A lone histidine sits among the arginines and small nonpolar side chains of a largely helical site on a putative PIN-family toxin from a Lysobacter species. This protein is the target, and the binder is a nanobody, numbered sequentially along its chain. All structures here are modelled, and every verdict on binding is a prediction drawn from those models, not a measurement.

Target sequence: MAHQRGEPARGHAVTPPRLVLDTQVWLDLLVFDDPRVDALRTALQEGAAVALMDPRMHAELVRVLGYPALSLDAARAAAVARDASLLSQRVDLPDPVPAGLPRCRDPDDQMFVELAIIARVDALLSRDRALLRMARRLRREGIDVLEPADWRAAAAPQISKR

Starting nanobody: QVQLQESGGGSVQAGGSLRLSCVASGSVSAILLSDWYRQAPGKQRELVAGIDLADWTNYGDFVKGRFTISRDNAKNTVYLQMDSLKPEDTAVYYCAADIITRGDTNRKYWGHGTQVTVSS

Structure prediction before any mutation:
Amino acid sequence: MAHQRGEPARGHAVTPPRLVLDTQVWLDLLVFDDPRVDALRTALQEGAAVALMDPRMHAELVRVLGYPALSLDAARAAAVARDASLLSQRVDLPDPVPAGLPRCRDPDDQMFVELAIIARVDALLSRDRALLRMARRLRREGIDVLEPADWRAAAAPQISKR
Amino acid sequence: QVQLQESGGGSVQAGGSLRLSCVASGSVSAILLSDWYRQAPGKQRELVAGIDLADWTNYGDFVKGRFTISRDNAKNTVYLQMDSLKPEDTAVYYCAADIITRGDTNRKYWGHGTQVTVSS
Repeated sequence: MAHQRGEPARGHAVTPPRLVLDTQVWLDLLVFDDPRVDALRTALQEGAAVALMDPRMHAELVRVLGYPALSLDAARAAAVARDASLLSQRVDLPDPVPAGLPRCRDPDDQMFVELAIIARVDALLSRDRALLRMARRLRREGIDVLEPADWRAAAAPQISKR
Repeated sequence: QVQLQESGGGSVQAGGSLRLSCVASGSVSAILLSDWYRQAPGKQRELVAGIDLADWTNYGDFVKGRFTISRDNAKNTVYLQMDSLKPEDTAVYYCAADIITRGDTNRKYWGHGTQVTVSS
């Protein structure tokens, strides 16, 4: 952080980690206020991490916010949806999505895998066993699959070359 | 019960414009998602546009900026403004919505469709 800006010629690859969060993680952050994800919440709020979201994921979150078990009225559901939009960066994937991507056993979770790979994110956060079991396959793509409680903000950014 | 009613379809020359409306009536507590789909003869139904309660919008790739979805919450109405229409846009257009009713049930509802015909 105290790294001074000296000269333009020196390469410096400082980017916040880019994340995909499944729907349950969004609920943990915004509906349940789960303290086990406080580090993630703080990082997103401060821009120390960037969550990516596409329209399919946003639509699923909105549908889930309407489920009776959550007991949210319309105003609260809209506020949560807006907060998720404000904490995320929209990505629009090709339609159709490229063939040959790794397949999740749960087809409802495939959209998270697709975004993570195509947008080349650093991590996919989930508590779902179907996504967690893909960790080895996604690591070959450079993507960590973690439970949200295990995610940690990186230390001070390091200079790296592509 | 909840009903969706489309209006605004009709015939127009290529390059013209139409505005579709979809009104939700009945025991509506909240509209979570509103979508327009279309189906041409011999083709599969396809998403044209969607809008949610946080005003996120989504468009089919074929739209290419020609159509705009919007909503008026006070009227429980969703609109599709269609500009620069092409003969390929000829189809039956359907409104769909995910709605919470007064009984706190989240269900998907469909309208009966409205015909759009674009002649060259």

At the outset, the binder's CDR2 lies across the histidine, target H58, while CDR1 rests near target V62 and CDR3 meets target R63. Each round alters the working design, the best so far, and is judged against it. Mutations are always in the binder.

The first round makes L53→I in CDR2, where leucine packs against target V62 and A78. In this variant, the predicted interaction is strengthened, and it becomes the working design. Isoleucine keeps only the A78 contact, so the contacts do not explain the gain.

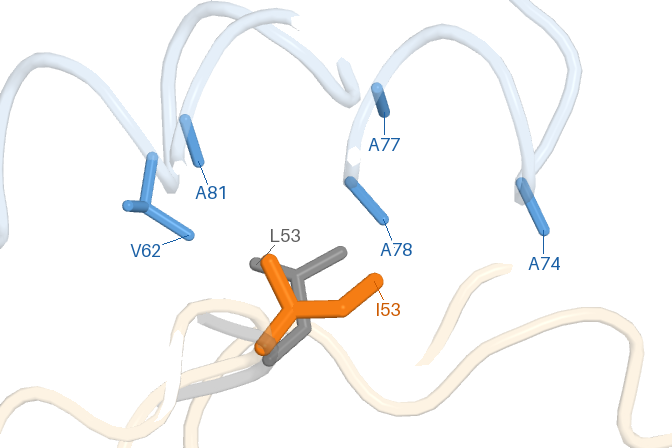
L53→I near target V62 and A78, with the old side chain gray, the new one orange and target residues blue. Here and below, any dashes link polar atoms that lie close in one sampled model; the discussion ignores those that don't recur across predictions.

The next round combines L32→I in CDR1, D52→K in CDR2 and D98→P in CDR3. L32 and D52 both touch target V62, D52 hydrogen-bonds to target H58, and D98 grazes target R63. The binder ends up with far worse predicted binding and no reliable placement. Removing two negative charges and adding a positive one may suit this arginine-bearing surface poorly, but no mutation can be singled out.

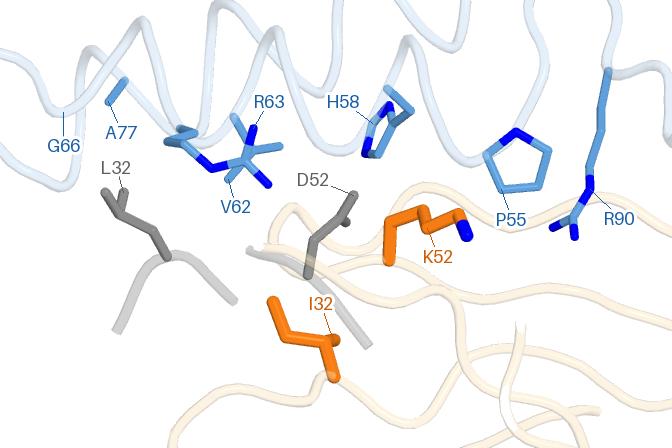
D52→K and L32→I near target H58 and V62.

D98→H replaces only the aspartate that grazes target R63. Taken alone, it is expected to bind less tightly than the working design. Histidine packs against the arginine, but this probably does not repay the loss of a complementary charge.

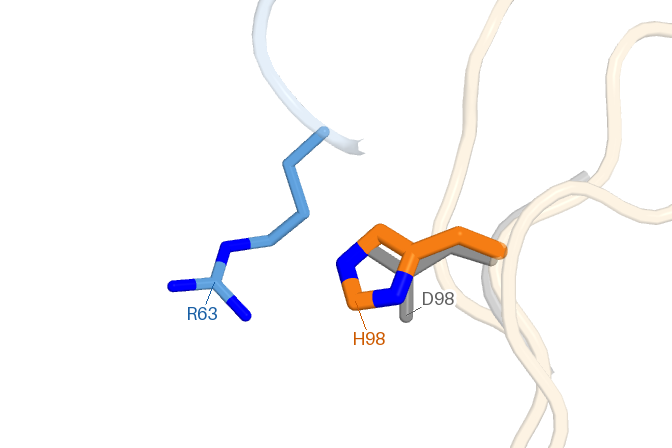
D98→H beside target R63.

A30→R changes a CDR1 alanine that rests on target A74. The predicted interaction is greatly weakened, and the model finds no dependable pose. A long, charged side chain may be hard to accommodate against this partly nonpolar patch.

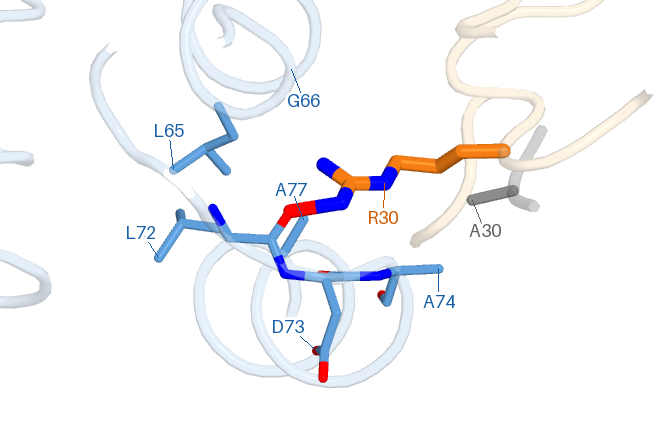
A30→R near target D73 and A74.

I53→L, T57→P and N106→A come together. I53 touches target A78, the backbone of T57 hydrogen-bonds to target R90, and N106 in CDR3 bonds to the backbone of target R63 and packs on G66. Predicted binding ends up far worse, with the pose uncertain. The starting design accepts leucine at 53, so suspicion falls on the other two mutations or the combination.

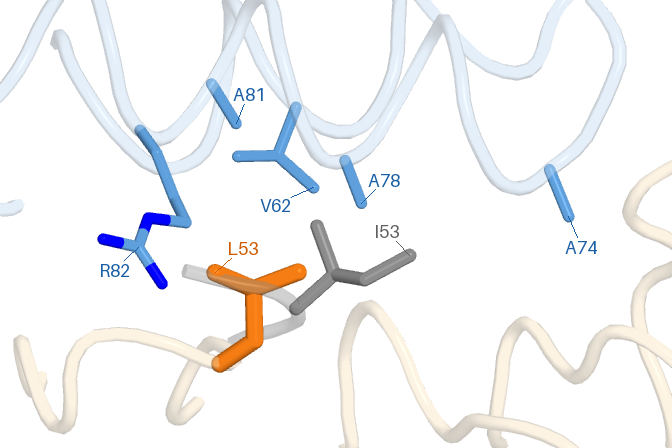
I53→L near target V62 and A78.

I100→V shortens a CDR3 residue lying on target G66. By the prediction, this variant may well bind more tightly, and it is carried forward. Valine keeps that contact, while binder D98, T105 and N106 gain packing on target R63, P68 and Y67, respectively. The smaller side chain perhaps lets the loop settle closer.

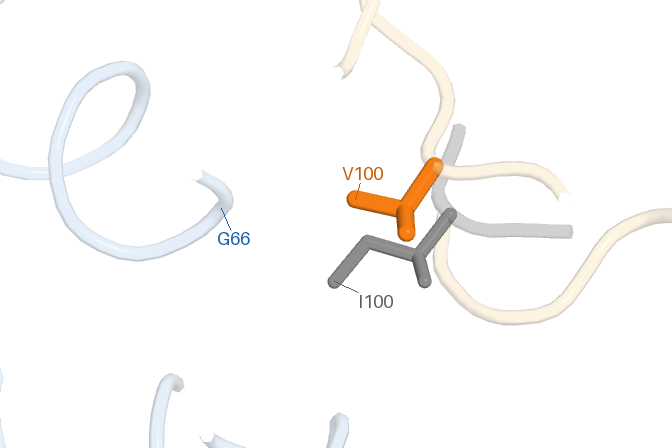
I100→V beside target G66.

W56→P removes a CDR2 tryptophan that spreads over target M53, D54, P55, H58, S85 and R90 and hydrogen-bonds to S85. The modelled interaction is much weaker, with no convincing pose. Proline cannot cover the surface an aromatic ring does, and it may also distort the loop.

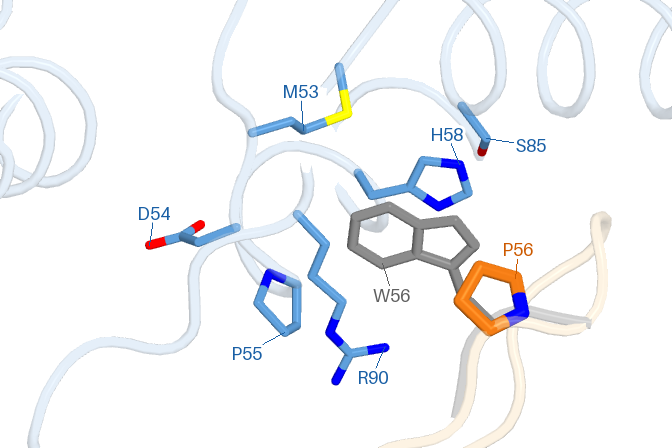
W56→P, laid onto the earlier design's pose, near target P55, H58, S85 and R90.

L32→Q replaces a leucine packed on target V62 and G66. The binder ends up far worse in predicted binding and cannot be placed with confidence. A polar amide is probably a poor partner for this nonpolar stretch of helix.

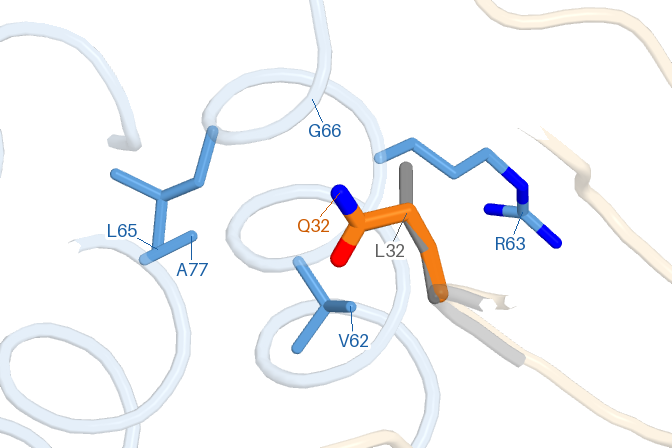
L32→Q near target V62 and G66.

A30→Y returns to the alanine on target A74. Taken alone, it is expected to bind more tightly, and it joins the working design. Tyrosine packs on target D73, A74 and A77 and hydrogen-bonds to the backbone of L72. Elsewhere, binder I53 reaches target A77 and binder N58 bonds to target R90, though binder W56 leaves target D54. Bulk without charge seems to fill space that alanine leaves empty.

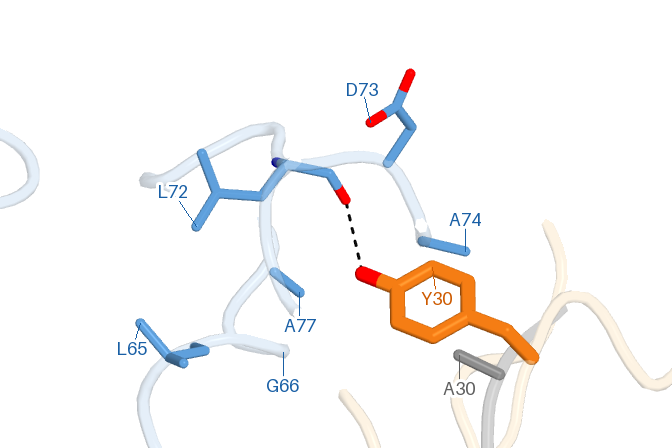
A30→Y near target L72, D73, A74 and A77.

Y30→S exchanges that ring, with its contacts from target L72 to A77, for a small hydroxyl side chain. The predicted interaction is weakened. Serine touches only target A74, and the recent gains of binder I53 and N58 disappear, which again suggests that size matters here.

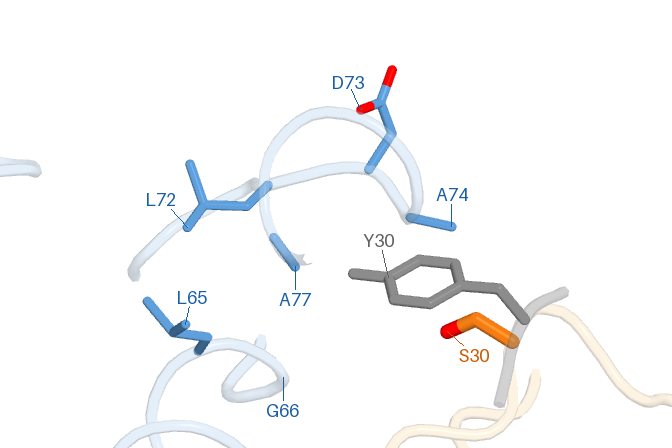
Y30→S near target L72, D73, A74 and A77.

The following round joins I53→Y, D98→E and T105→V. I53 packs on target A74, A77 and A78, D98 on target R63, and T105 in CDR3 on target P68. Computed binding ends up far worse, without a trustworthy pose. Tyrosine could be too large for the alanine patch, although the three effects cannot be separated.

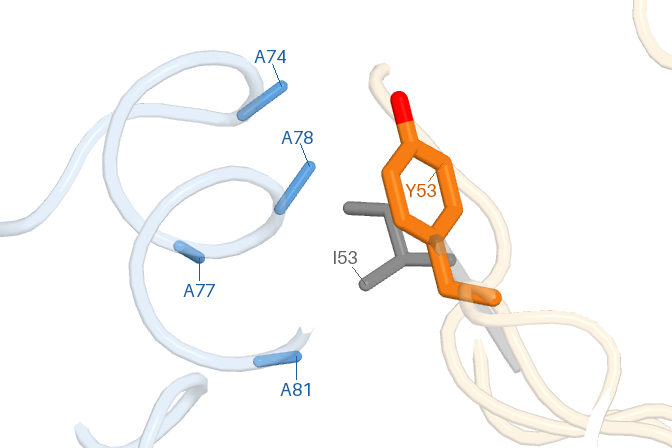
I53→Y near target A74, A77 and A78.

T105→S trims a methyl group from the threonine on target P68. On its own, it may well bind as tightly as the working design in the model, and it is not adopted. Serine keeps the contact, so the methyl appears to add little.

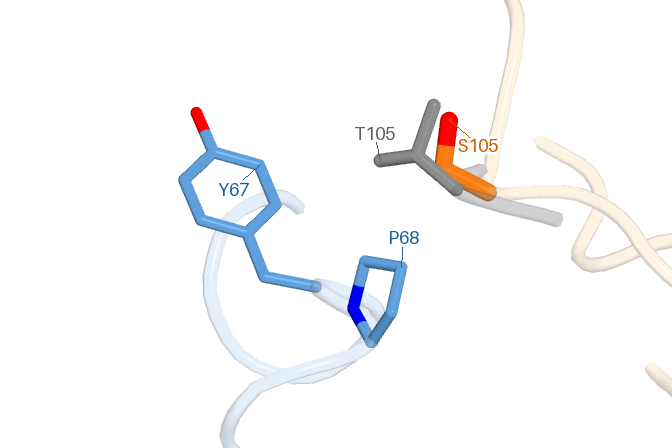
T105→S near target Y67 and P68.

D52→T alters the aspartate that bonds to target H58 and packs on V62. The predicted interaction is preserved, and the working design stays as it is. Threonine keeps both contacts and adds packing on H58, so a negative charge seems unnecessary. Binder W56 picks up target M53, while binder I53 loses target A74 and A77, and binder A54 loses target R82.

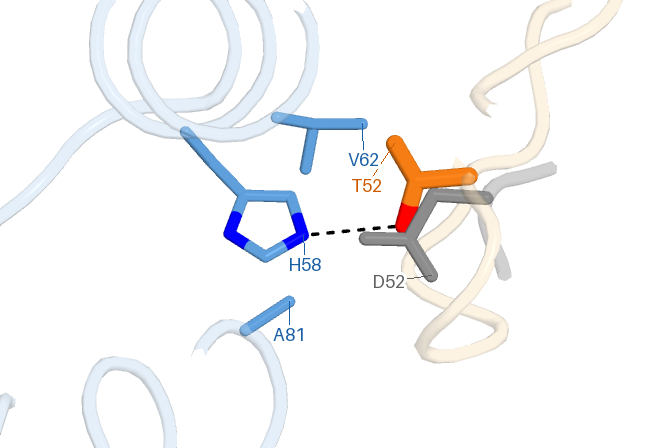
D52→T near target H58 and V62.

I53→S puts a small polar residue where isoleucine covers target A74, A77 and A78. The binder ends up with much poorer predicted binding and no settled pose. These alanines probably need a hydrophobic partner large enough to span them.

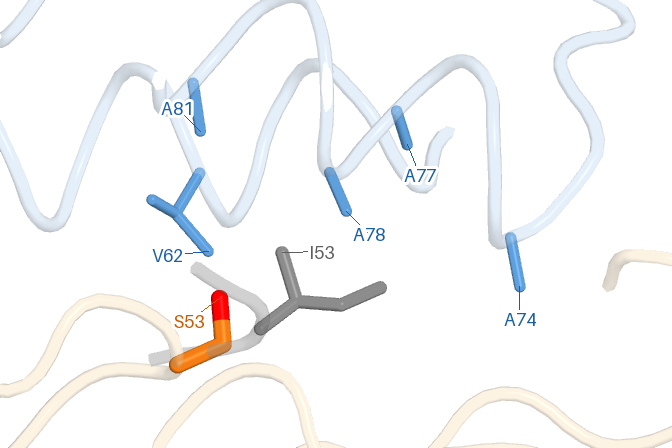
I53→S near target A74, A77 and A78.

D52→E lengthens the acid that meets target H58 and V62. Taken alone, it is expected to bind less tightly. Glutamate keeps those contacts, packs on H58 and bonds to the backbone of target A59. Binder W56 gains target M53, and binder I53 loses target A74 and A77. Threonine causes similar shifts at no predicted cost, so the contacts leave this decline unexplained.

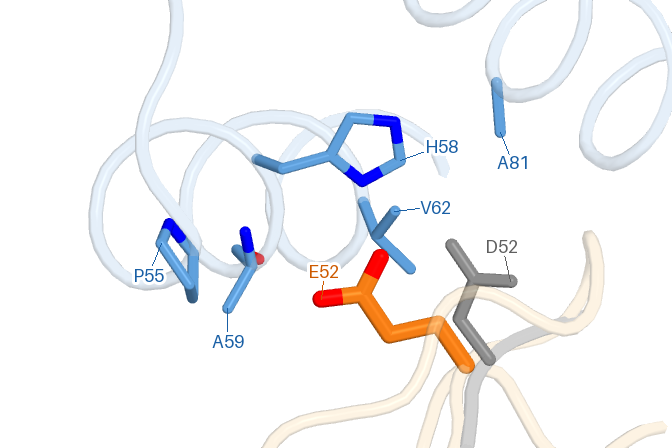
D52→E near target H58, A59 and V62.

L33→I, W56→Y and N106→L are made together. L33 in CDR1 touches target A59, W56 now covers target P55, H58 and R90, and N106 bonds to the backbone of target R63 and packs on G66. The predicted interaction is strengthened, and all three enter the working design. I33 adds target V62, Y56 keeps the tryptophan's partners, and L106 trades the hydrogen bond for target Y67 while staying on G66. Binder Y30, L32 and T105 lose target A77, G66 and P68, respectively. Better nonpolar fit may be responsible, but the credit cannot be divided.

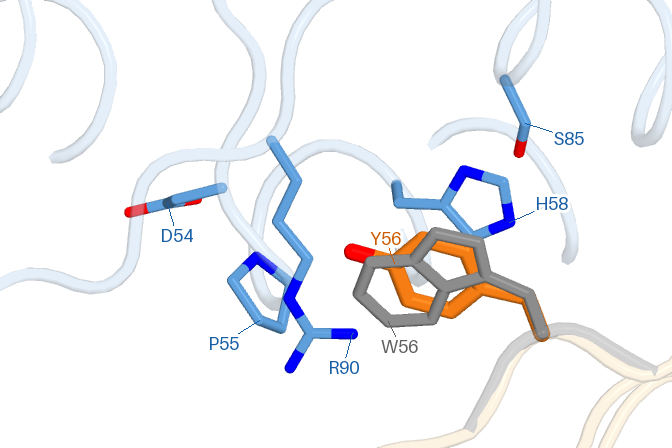
W56→Y near target P55, H58 and R90.

D52→E is tried in this new background, where aspartate still meets target H58 and V62. Predicted binding ends up about as good as before, and aspartate stays. Glutamate makes the same contacts as last time, now with no losses elsewhere, so its effect seems to depend on the surrounding residues.

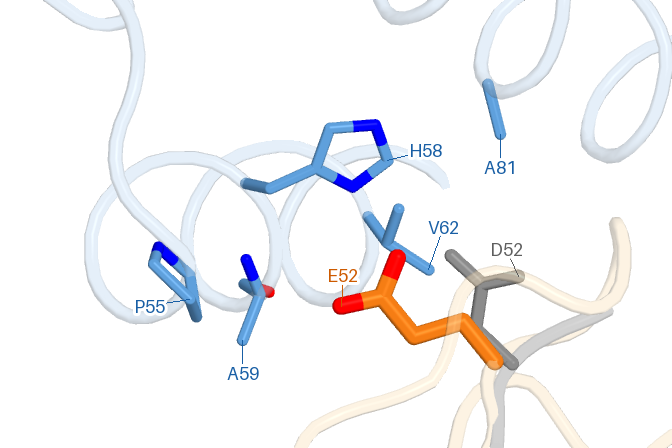
D52→E in the updated design, near target H58, A59 and V62.

Y30→I replaces the tyrosine that packs on target D73 and A74 and bonds to the backbone of L72. Taken alone, it is expected to bind about as tightly, and tyrosine is retained. Isoleucine keeps the packing without the hydrogen bond, and binder L32 regains target G66. Uncharged bulk thus appears to matter more than the hydroxyl.

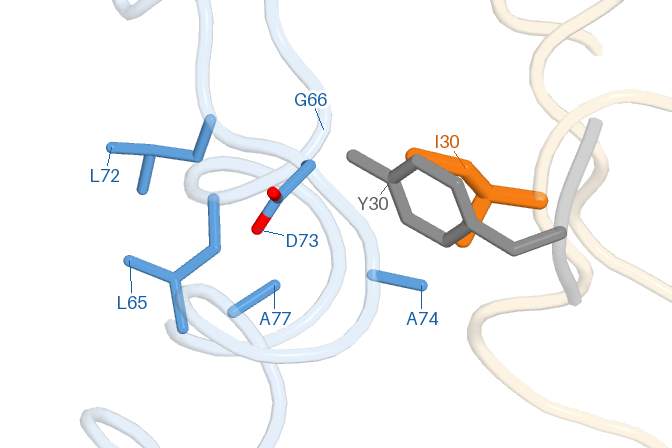
Y30→I near target L72, D73 and A74.

The best design overall carries A30→Y, L33→I, L53→I, W56→Y, I100→V and N106→L. It is predicted to bind far better than the starting nanobody, with a confidently modelled interface.

Final sequence: QVQLQESGGGSVQAGGSLRLSCVASGSVSYILISDWYRQAPGKQRELVAGIDIADYTNYGDFVKGRFTISRDNAKNTVYLQMDSLKPEDTAVYYCAADIVTRGDTLRKYWGHGTQVTVSS

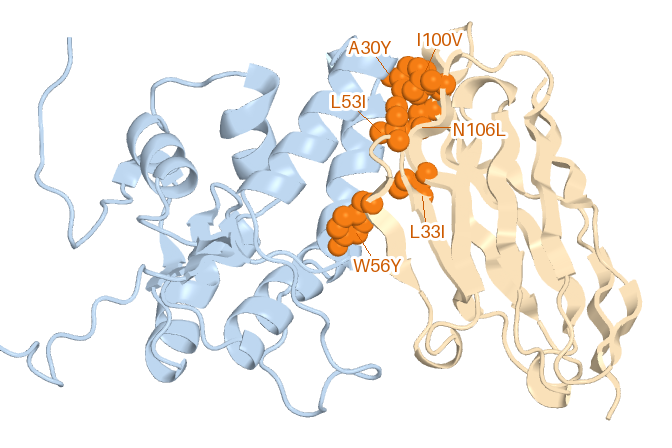
The final complex, with the target pale blue, the binder pale orange and side chains that differ from the start as orange spheres.

Against this target, the predictions favor nonpolar packing supported by a few polar contacts. Binder position 30 wants a sizeable uncharged residue, tyrosine or isoleucine, against target D73 and A74. Position 53 does best with isoleucine over target A74, A77 and A78, and position 32 with leucine on target V62. An aromatic ring at 56 covers target P55, H58 and R90, and valine at 100 suits target G66. Isoleucine at 33 and leucine at 106 are supported only as part of a group. Among polar contacts, aspartate or threonine at 52 bonds to target H58, with glutamate less dependable, and aspartate at 98 pairs with target R63. The predictions argue against arginine or serine at 30, glutamine at 32, serine at 53, proline at 56 and histidine at 98.